Stepwise replacements in a minibinder against a PE domain-containing protein

The target was a PE domain-containing protein from Mycobacteriales.

Target sequence: MSENQLAVDPSQLRSSAAQLDALAERLETTLSTHVPGLQVPASGIDEVSVRAADTFNSVADGFGADAGDAARELRKIAAVLRLQANSFGRAEDTNTTTFLA

Starting binder sequence: SNPAAIAEIKKRLAVGGLILLTISEAVAVIRANPDSIDPDSPQVKGRKKSLLKVAGLFKIAEDEAEEEGDDASERVAKASKELARSLADQLN

Predicted structure:
């Protein structure tokens, strides 16, 4: 019998994939809930107040875009982990194939 | 000091902190699967790049907090910037 597969644990790969999907969802929720609220009008009409608002709003826009990319890439890593778990794992739960793809 | 600007700096630090925490947990998962996640993949390189961009955003927040005289936010931004850089180094 074989212990040569002990370096890769399919159950751990699936657990890691689920963690990455949950983290991606948390990033997406954070973006949809909180990033729009980072936009700020200037606190006054003077040049300093307008530039401060513009600086903060530019930071928020860049931050939101980068976090959105991160969420998508985490889901891709999770998909890779699941595919690898399928290629190593033999005792898959046949009922989950209709649910998670 | 501008109280509205300080309030917005704090909101950005809180949201940025949530994002940084989430990416740090993702880094831990990536590092826990070294045989299955290719460190040269676009997705891992993308996470390193994201962390370096997050560090840059915290640097901007650090400078704005310093300009507004908000020492507490300045220290949080600096620590968060340094954490992001440290995590990016862990993905090398």
């Amino acid at each position: 019998m074989s212990e040569n597969q002990l370096a890769v644990d399919p159950s751990q790969l699936r657990s890691s994939a689920a963690q990455l999907d949950a983290l991606a969802e948390r990033l997406e929720t954070t973006l949809s809930t909180h990033v729009p609220g980072l936009q700020v009008p200037a606190s006054g009409i003077d040049e300093v107040s307008v530039r401060a608002a513009d600086t903060f709003n530019s930071v928020a826009d860049g931050f939101g875009a980068d976090a959105g990319d991160a969420a998508r890439e985490l889901r891709k890593i999770a998909a890779v982990l699941r595919l690898q778990a399928n290629s190593f794992g033999r005792a898959e739960d046949t009922n989950t194939t209709t649910f998670l793809a | 000091s501008n109280p509205a600007a300080i309030a917005e700096i704090k909101k950005r630090l809180a949201v940025g902190g949530l994002i940084l925490l989430t990416i740090s947990e993702a880094v831990a998962v990536i590092r826990a699967n070294p045989d299955s996640i290719d460190p040269d993949s676009p997705q891992v390189k993308g996470r390193k790049k994201s962390l370096l961009k997050v560090a840059g955003l915290f640097k901007i927040a650090e400078d704005e907090a310093e300009e507004e005289g908000d020492d507490a936010s300045e220290r949080v931004a600096k620590a968060s910037k340094e954490l992001a850089r440290s995590l990016a180094d862990q993905l090398n």

All structures and all changes in binding described here were computed, and none was measured.

1. Glu25Val replaced an acidic residue in the binder's first helix with a small, branched hydrophobic one. The starting design could not be placed reliably on the target, so Glu25 had no assignable partners. The takeaway for Glu25Val was that predicted binding deteriorated. The variant's placement was also uncertain, leaving no contacts to explain the result. The starting sequence remained the working design.

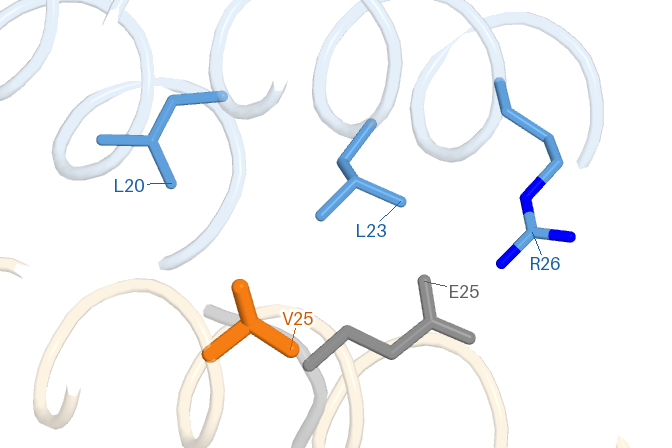
Binder replacement Glu25Val, with the old side chain in gray, the new one in orange, and target residues Leu20, Leu23 and Arg26 in blue. Dashes in these pictures mark polar contacts in a single prediction; the text follows the consensus of the predictions, so the two can differ.

2. Thr22Met, about a turn earlier in the same helix, exchanged a short hydroxyl-bearing side chain of unknown contacts for a long, flexible, nonpolar one. Introduced into the binder, it gave a lower predicted affinity. No dependable binding mode emerged to show whether the extra length or the missing hydroxyl mattered, and Thr22 was kept.

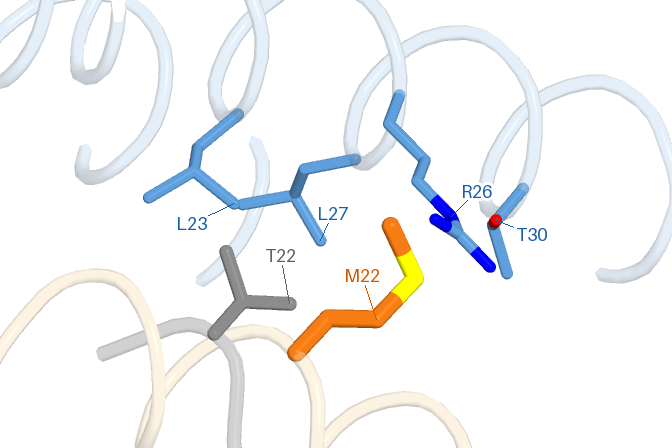
Binder replacement Thr22Met, shown with target residues Leu23, Arg26, Leu27 and Thr30.

3. Ala26Leu enlarged a first-helix methyl group, whose partners were likewise undefined, into a bulky aliphatic side chain. Benchmarked against the working design, the variant ranked lower for predicted binding and was dropped. The complex stayed unresolved. Both residues suit a helix well, so size seemed a likelier cause than damage to the helix.

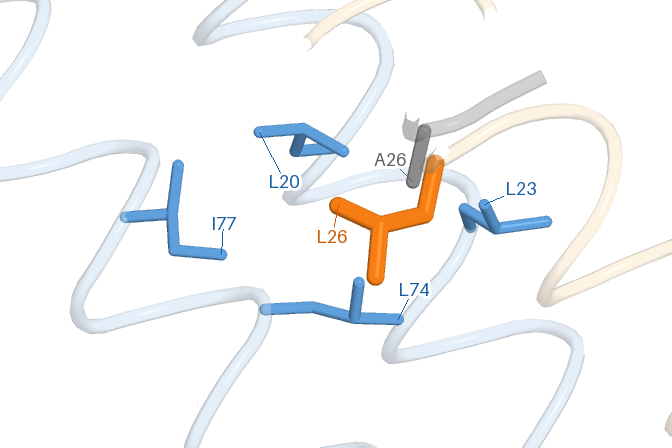
Binder replacement Ala26Leu, shown with target residues Leu20, Leu23, Leu74 and Ile77.

4. Glu25Ala cut the binder's glutamate, still without known partners, back to a methyl group. For this variant, the interface with the target was predicted to bind worse, and Glu25 stayed. No trustworthy contacts could be read. Alanine favors helices, so valine's poor helix propensity could not account for both results at this position, whereas both replacements removed a carboxylate.

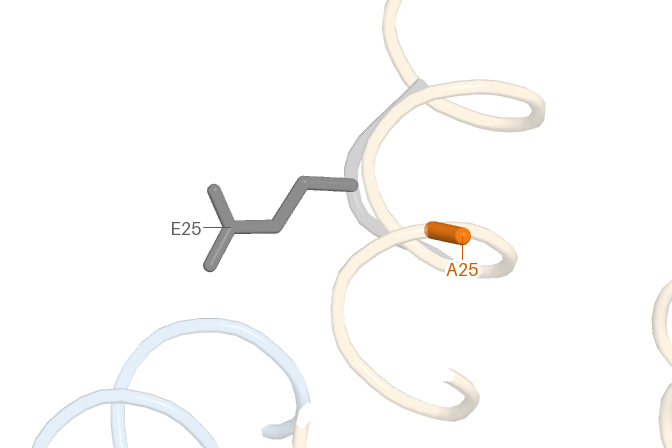
Binder replacement Glu25Ala, with the old binder laid onto the new pose and no target residue near enough to be drawn.

5. Thr22Glu put a longer, negatively charged side chain in place of the first-helix threonine, whose position against the target was unsettled. The takeaway for Thr22Glu was a decline in computed binding. The variant had no reliable placement and was set aside. With methionine and glutamate both disfavored, neither added hydrophobic surface nor added charge appeared sufficient here.

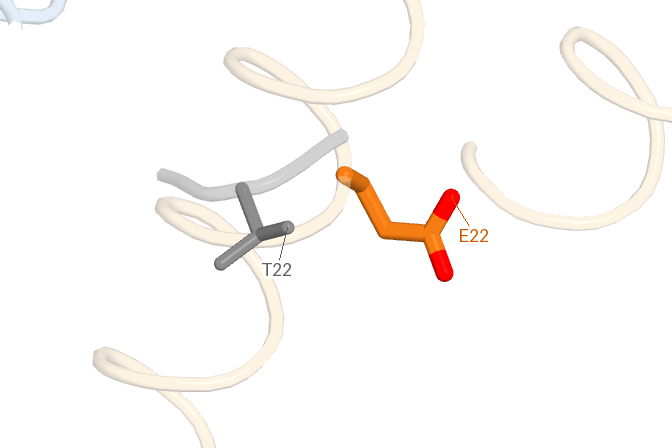
Binder replacement Thr22Glu, with the old binder superimposed on the new pose and no target residue within drawing range.

6. Ala26Tyr placed a large aromatic ring at the binder's small alanine, for which no contacts had been established. Once in the binder, it compromised the predicted affinity and was not kept. The ring's partners could not be identified with confidence, but the result agreed with the leucine variant in suggesting little room at position 26.

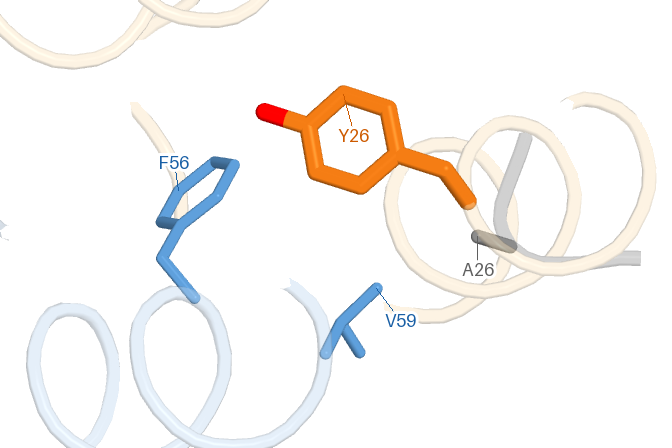
Binder replacement Ala26Tyr, with the old binder laid onto the new pose and target residues Phe56 and Val59 drawn.

7. Glu25Tyr swapped the first-helix glutamate, its contacts still undetermined, for a neutral aromatic residue able to form hydrogen bonds. Compared with the working design, the variant ranked lower for modelled binding, and Glu25 was again retained. Its docking was uncertain. Small, branched and aromatic substitutes had now all lost ground, which pointed tentatively to a need for the negative charge.

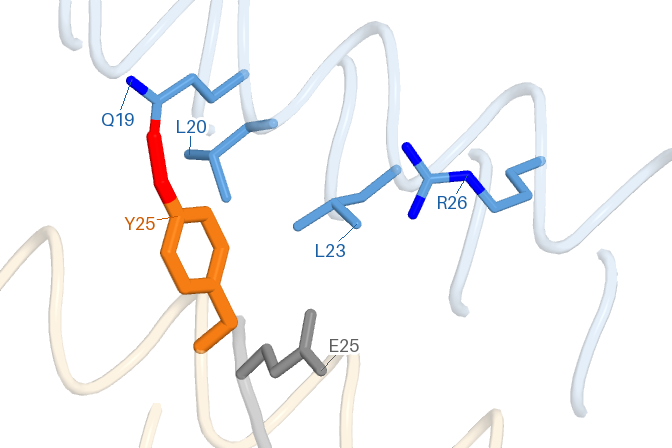
Binder replacement Glu25Tyr, shown with target residues Gln19, Leu20, Leu23 and Arg26.

8. Thr22Val preserved the branched shape of the binder's threonine, whose partners remained unknown, while turning its hydroxyl into a methyl. For the Thr22Val variant, the modelled interface bound worse, so it was discarded. There was no firm geometry to inspect, but the similarity in shape suggested that the hydroxyl itself was useful.

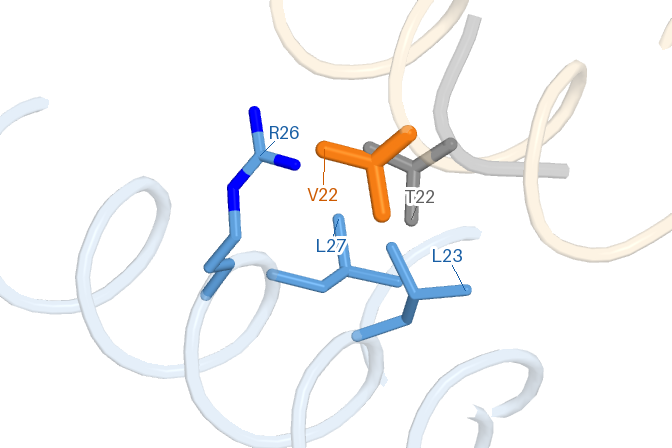
Binder replacement Thr22Val, shown with target residues Leu23, Arg26 and Leu27.

9. Thr22Tyr kept a hydroxyl at the same unplaced binder position but moved it to the tip of an aromatic ring. The takeaway for Thr22Tyr was that expected binding weakened, leaving the working design unchanged. Contacts again could not be assigned. One reading that fitted methionine, glutamate, valine and tyrosine alike was that position 22 needed a compact side chain with a hydroxyl near the backbone.

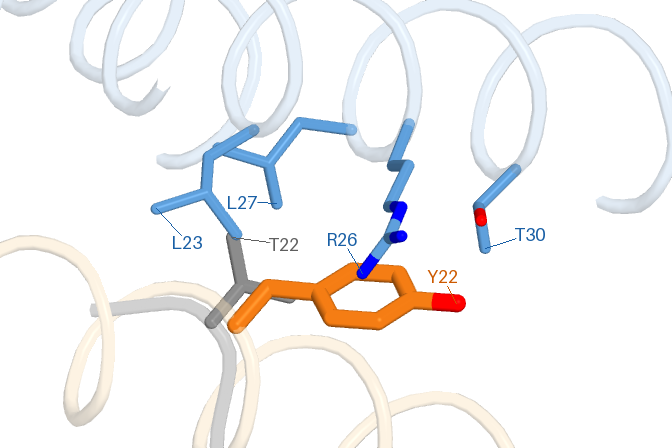
Binder replacement Thr22Tyr, shown with target residues Leu23, Arg26, Leu27 and Thr30.

10. Ile23Leu exchanged a first-helix isoleucine, with no defined target partners, for its isomer. Introduced into the binder, it improved the predicted affinity, and the variant became the working design. The binder could now be placed on the target, yet its Leu23 made no consistent contact there, so direct packing did not explain the gain. Leucine branches farther from the backbone and suits helices better, which may have steadied the helix or its fit within the binder.

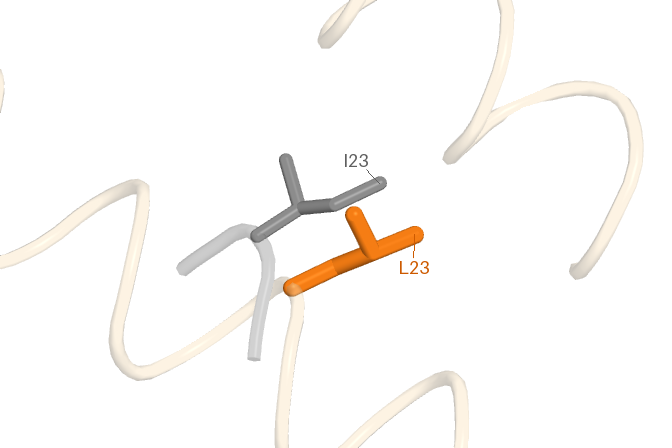
Binder replacement Ile23Leu, with no target residue close enough to be drawn.

11. Val29Gln put a longer polar side chain late in the first helix, where valine had rested against target Ser16, Gln19 and Leu20. Benchmarked against the working design, now carrying Ile23Leu, the variant ranked far lower for predicted binding and was rejected. It no longer had a dependable binding mode. Valine probably supplied a compact nonpolar fit beside target Leu20, where an amide would be costly to bury without suitable hydrogen-bond partners.

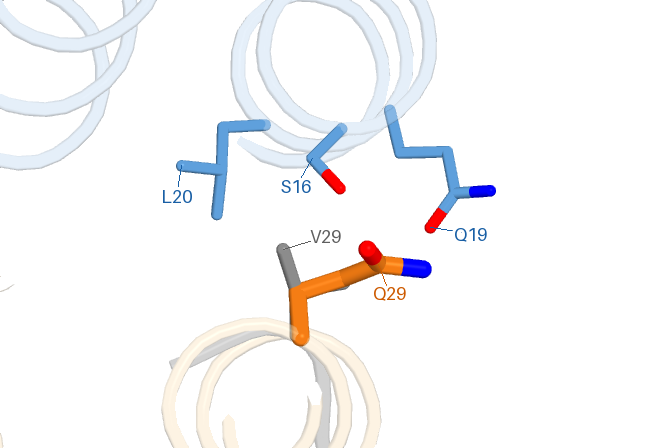
Binder replacement Val29Gln, with the variant laid onto the earlier design's pose beside target residues Ser16, Gln19 and Leu20.

12. Ala26Gly removed the first-helix methyl group that, in the working design, lay against target Leu74. For this variant, the interface was predicted to bind far worse, and Ala26 stayed. The binder's placement again became uncertain. Glycine probably both emptied a small hydrophobic space and loosened the helix. Together with the leucine and tyrosine results on the starting sequence, this suggested a site sized for alanine.

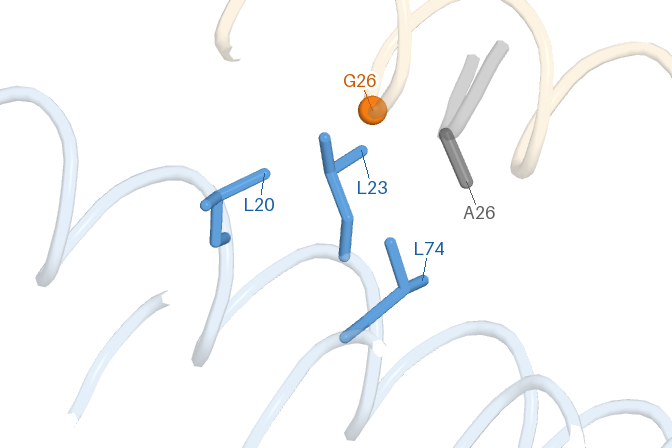
Binder replacement Ala26Gly, shown with target residues Leu20, Leu23 and Leu74.

13. Ser36Ala removed a hydroxyl from the loop after the binder's first helix, where serine had hydrogen-bonded to target Gln84 through both backbone and side chain. The takeaway for Ser36Ala was that predicted binding held roughly steady. The binder shifted, and Ala36 leaned on target Leu81 in place of those bonds. Binder Ile9 met target Phe56, binder Ile19 met target Ala67, and binder Arg12 hydrogen-bonded to the backbone of target Leu38. Meanwhile, binder Ile37 left target Leu81, and binder Lys53 lost its packing and salt bridge with target Asp66. Gains and losses apparently balanced, and the replacement was not carried forward.

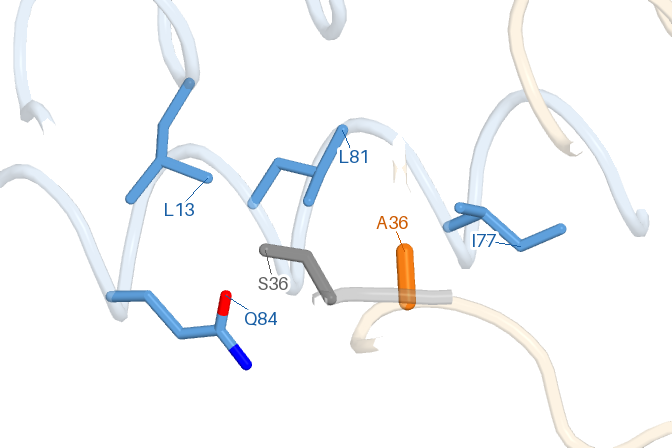
Binder replacement Ser36Ala, shown with target residues Leu13, Ile77, Leu81 and Gln84.

14. Arg47Leu introduced a shorter, uncharged side chain into the binder's second helix, where arginine had lain across target Ala70, Glu73 and Leu74. In the binder, it gave a greatly improved predicted affinity and joined Ile23Leu in the working design. Leu47 kept the contacts with target Ala70 and Leu74 but did not reach Glu73. Along the first helix, binder Arg12, Ile19 and Leu23 gained contacts with target Phe63, Ala67 and Leu27, respectively. Binder Ser36 lost its side-chain hydrogen bond to target Gln84, binder Gln43 left target Glu73, and binder Lys53 lost its salt bridge to target Asp66. Arginine had formed no salt bridge with Glu73 despite touching it, so leucine probably removed a poorly compensated charge from a nonpolar patch and let the helices seat more closely.

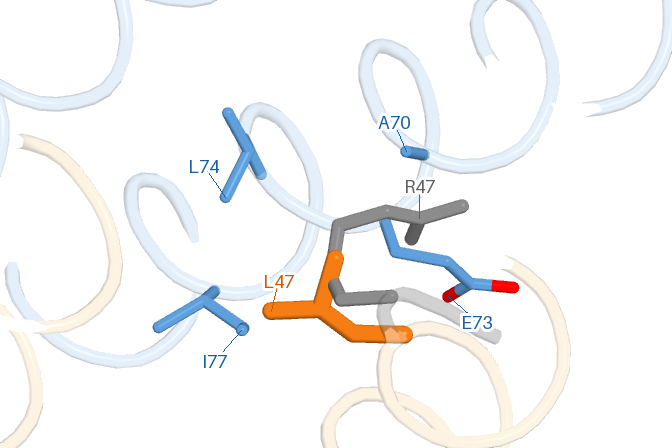
Binder replacement Arg47Leu, shown with target residues Ala70, Glu73, Leu74 and Ile77.

15. Glu8Ile made a position early in the first helix hydrophobic, where glutamate had touched target Val40 and Phe56. Set against the working design, the variant ranked about equally for computed binding and was not adopted. Ile8 met the same target residues, and binder Lys11 gained a contact with target Leu38. At this end of the interface, glutamate's methylene groups may already have provided adequate packing while its charge stayed in water.

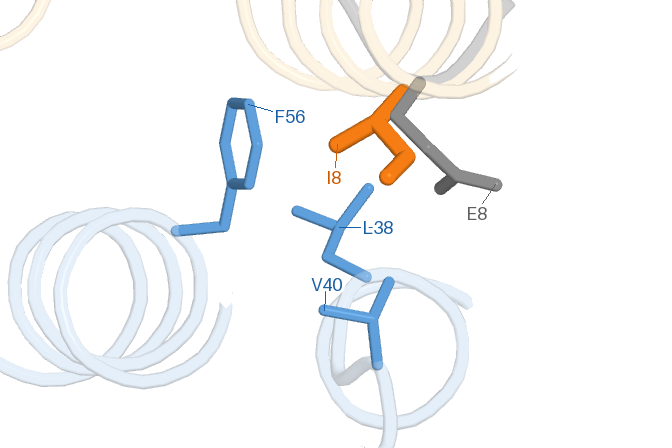
Binder replacement Glu8Ile, shown with target residues Leu38, Val40 and Phe56.

16. Leu21Ser substituted a small polar residue for a first-helix leucine that only grazed target Arg26. For the Leu21Ser variant, the interface was predicted to bind much as before, and Leu21 was left in place. Serine had similarly marginal contact with target Arg26, suggesting that this position contributed little to the interface.

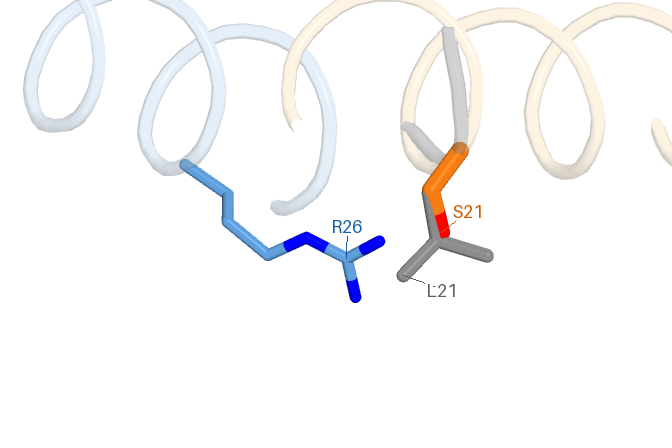
Binder replacement Leu21Ser, shown with target residue Arg26.

The best design overall carried Ile23Leu and Arg47Leu. It ranked far above the start for predicted binding, and its interface was modelled with confidence.

Final binder sequence: SNPAAIAEIKKRLAVGGLILLTLSEAVAVIRANPDSIDPDSPQVKGLKKSLLKVAGLFKIAEDEAEEEGDDASERVAKASKELARSLADQLN

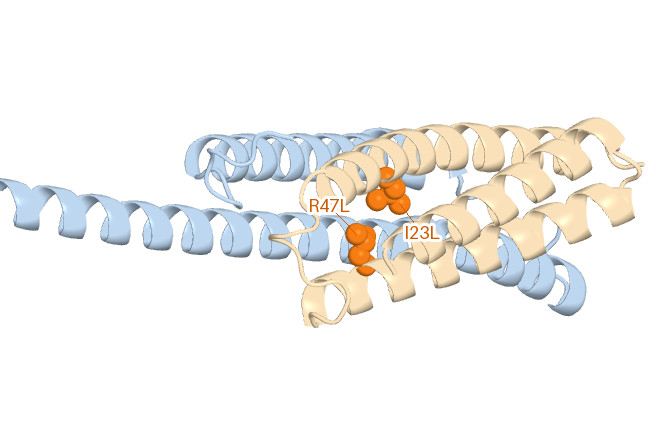
The whole final complex, with the target in pale blue, the binder in pale orange, and the side chains from Ile23Leu and Arg47Leu as orange spheres.

Against this target, the predictions favored two helices laid along a largely nonpolar helical surface. In the final model, binder Val15, Leu18 and Ile19 covered target side chains from Leu27 to Leu38, binder Ile30 and Ile37 met target Ile77, and binder Leu57 and Phe58 met target Phe63, although none of these was varied. Among the tested positions, the predictions favored leucine at 47 against target Ala70 and Leu74, leucine at 23 against target Leu27 and Ala70, alanine at 26 against target Leu74, and valine at 29 beside target Leu20.

They also favored polar partners for target Arg26. In the final model, binder Thr22 hydrogen-bonded to it and binder Glu25 formed a salt bridge with it, while both packed against target Leu23. This offered a plausible reason for the early losses at those positions, though they were tested before the binder had a reliable placement.

Binder positions 8, 21 and 36 each tolerated the one replacement tried, with no predicted benefit. The choices to avoid, according to the predictions, were arginine at 47, glutamine at 29, either added bulk or glycine at 26, and giving up the small hydroxyl-bearing residue at 22 or the carboxylate at 25.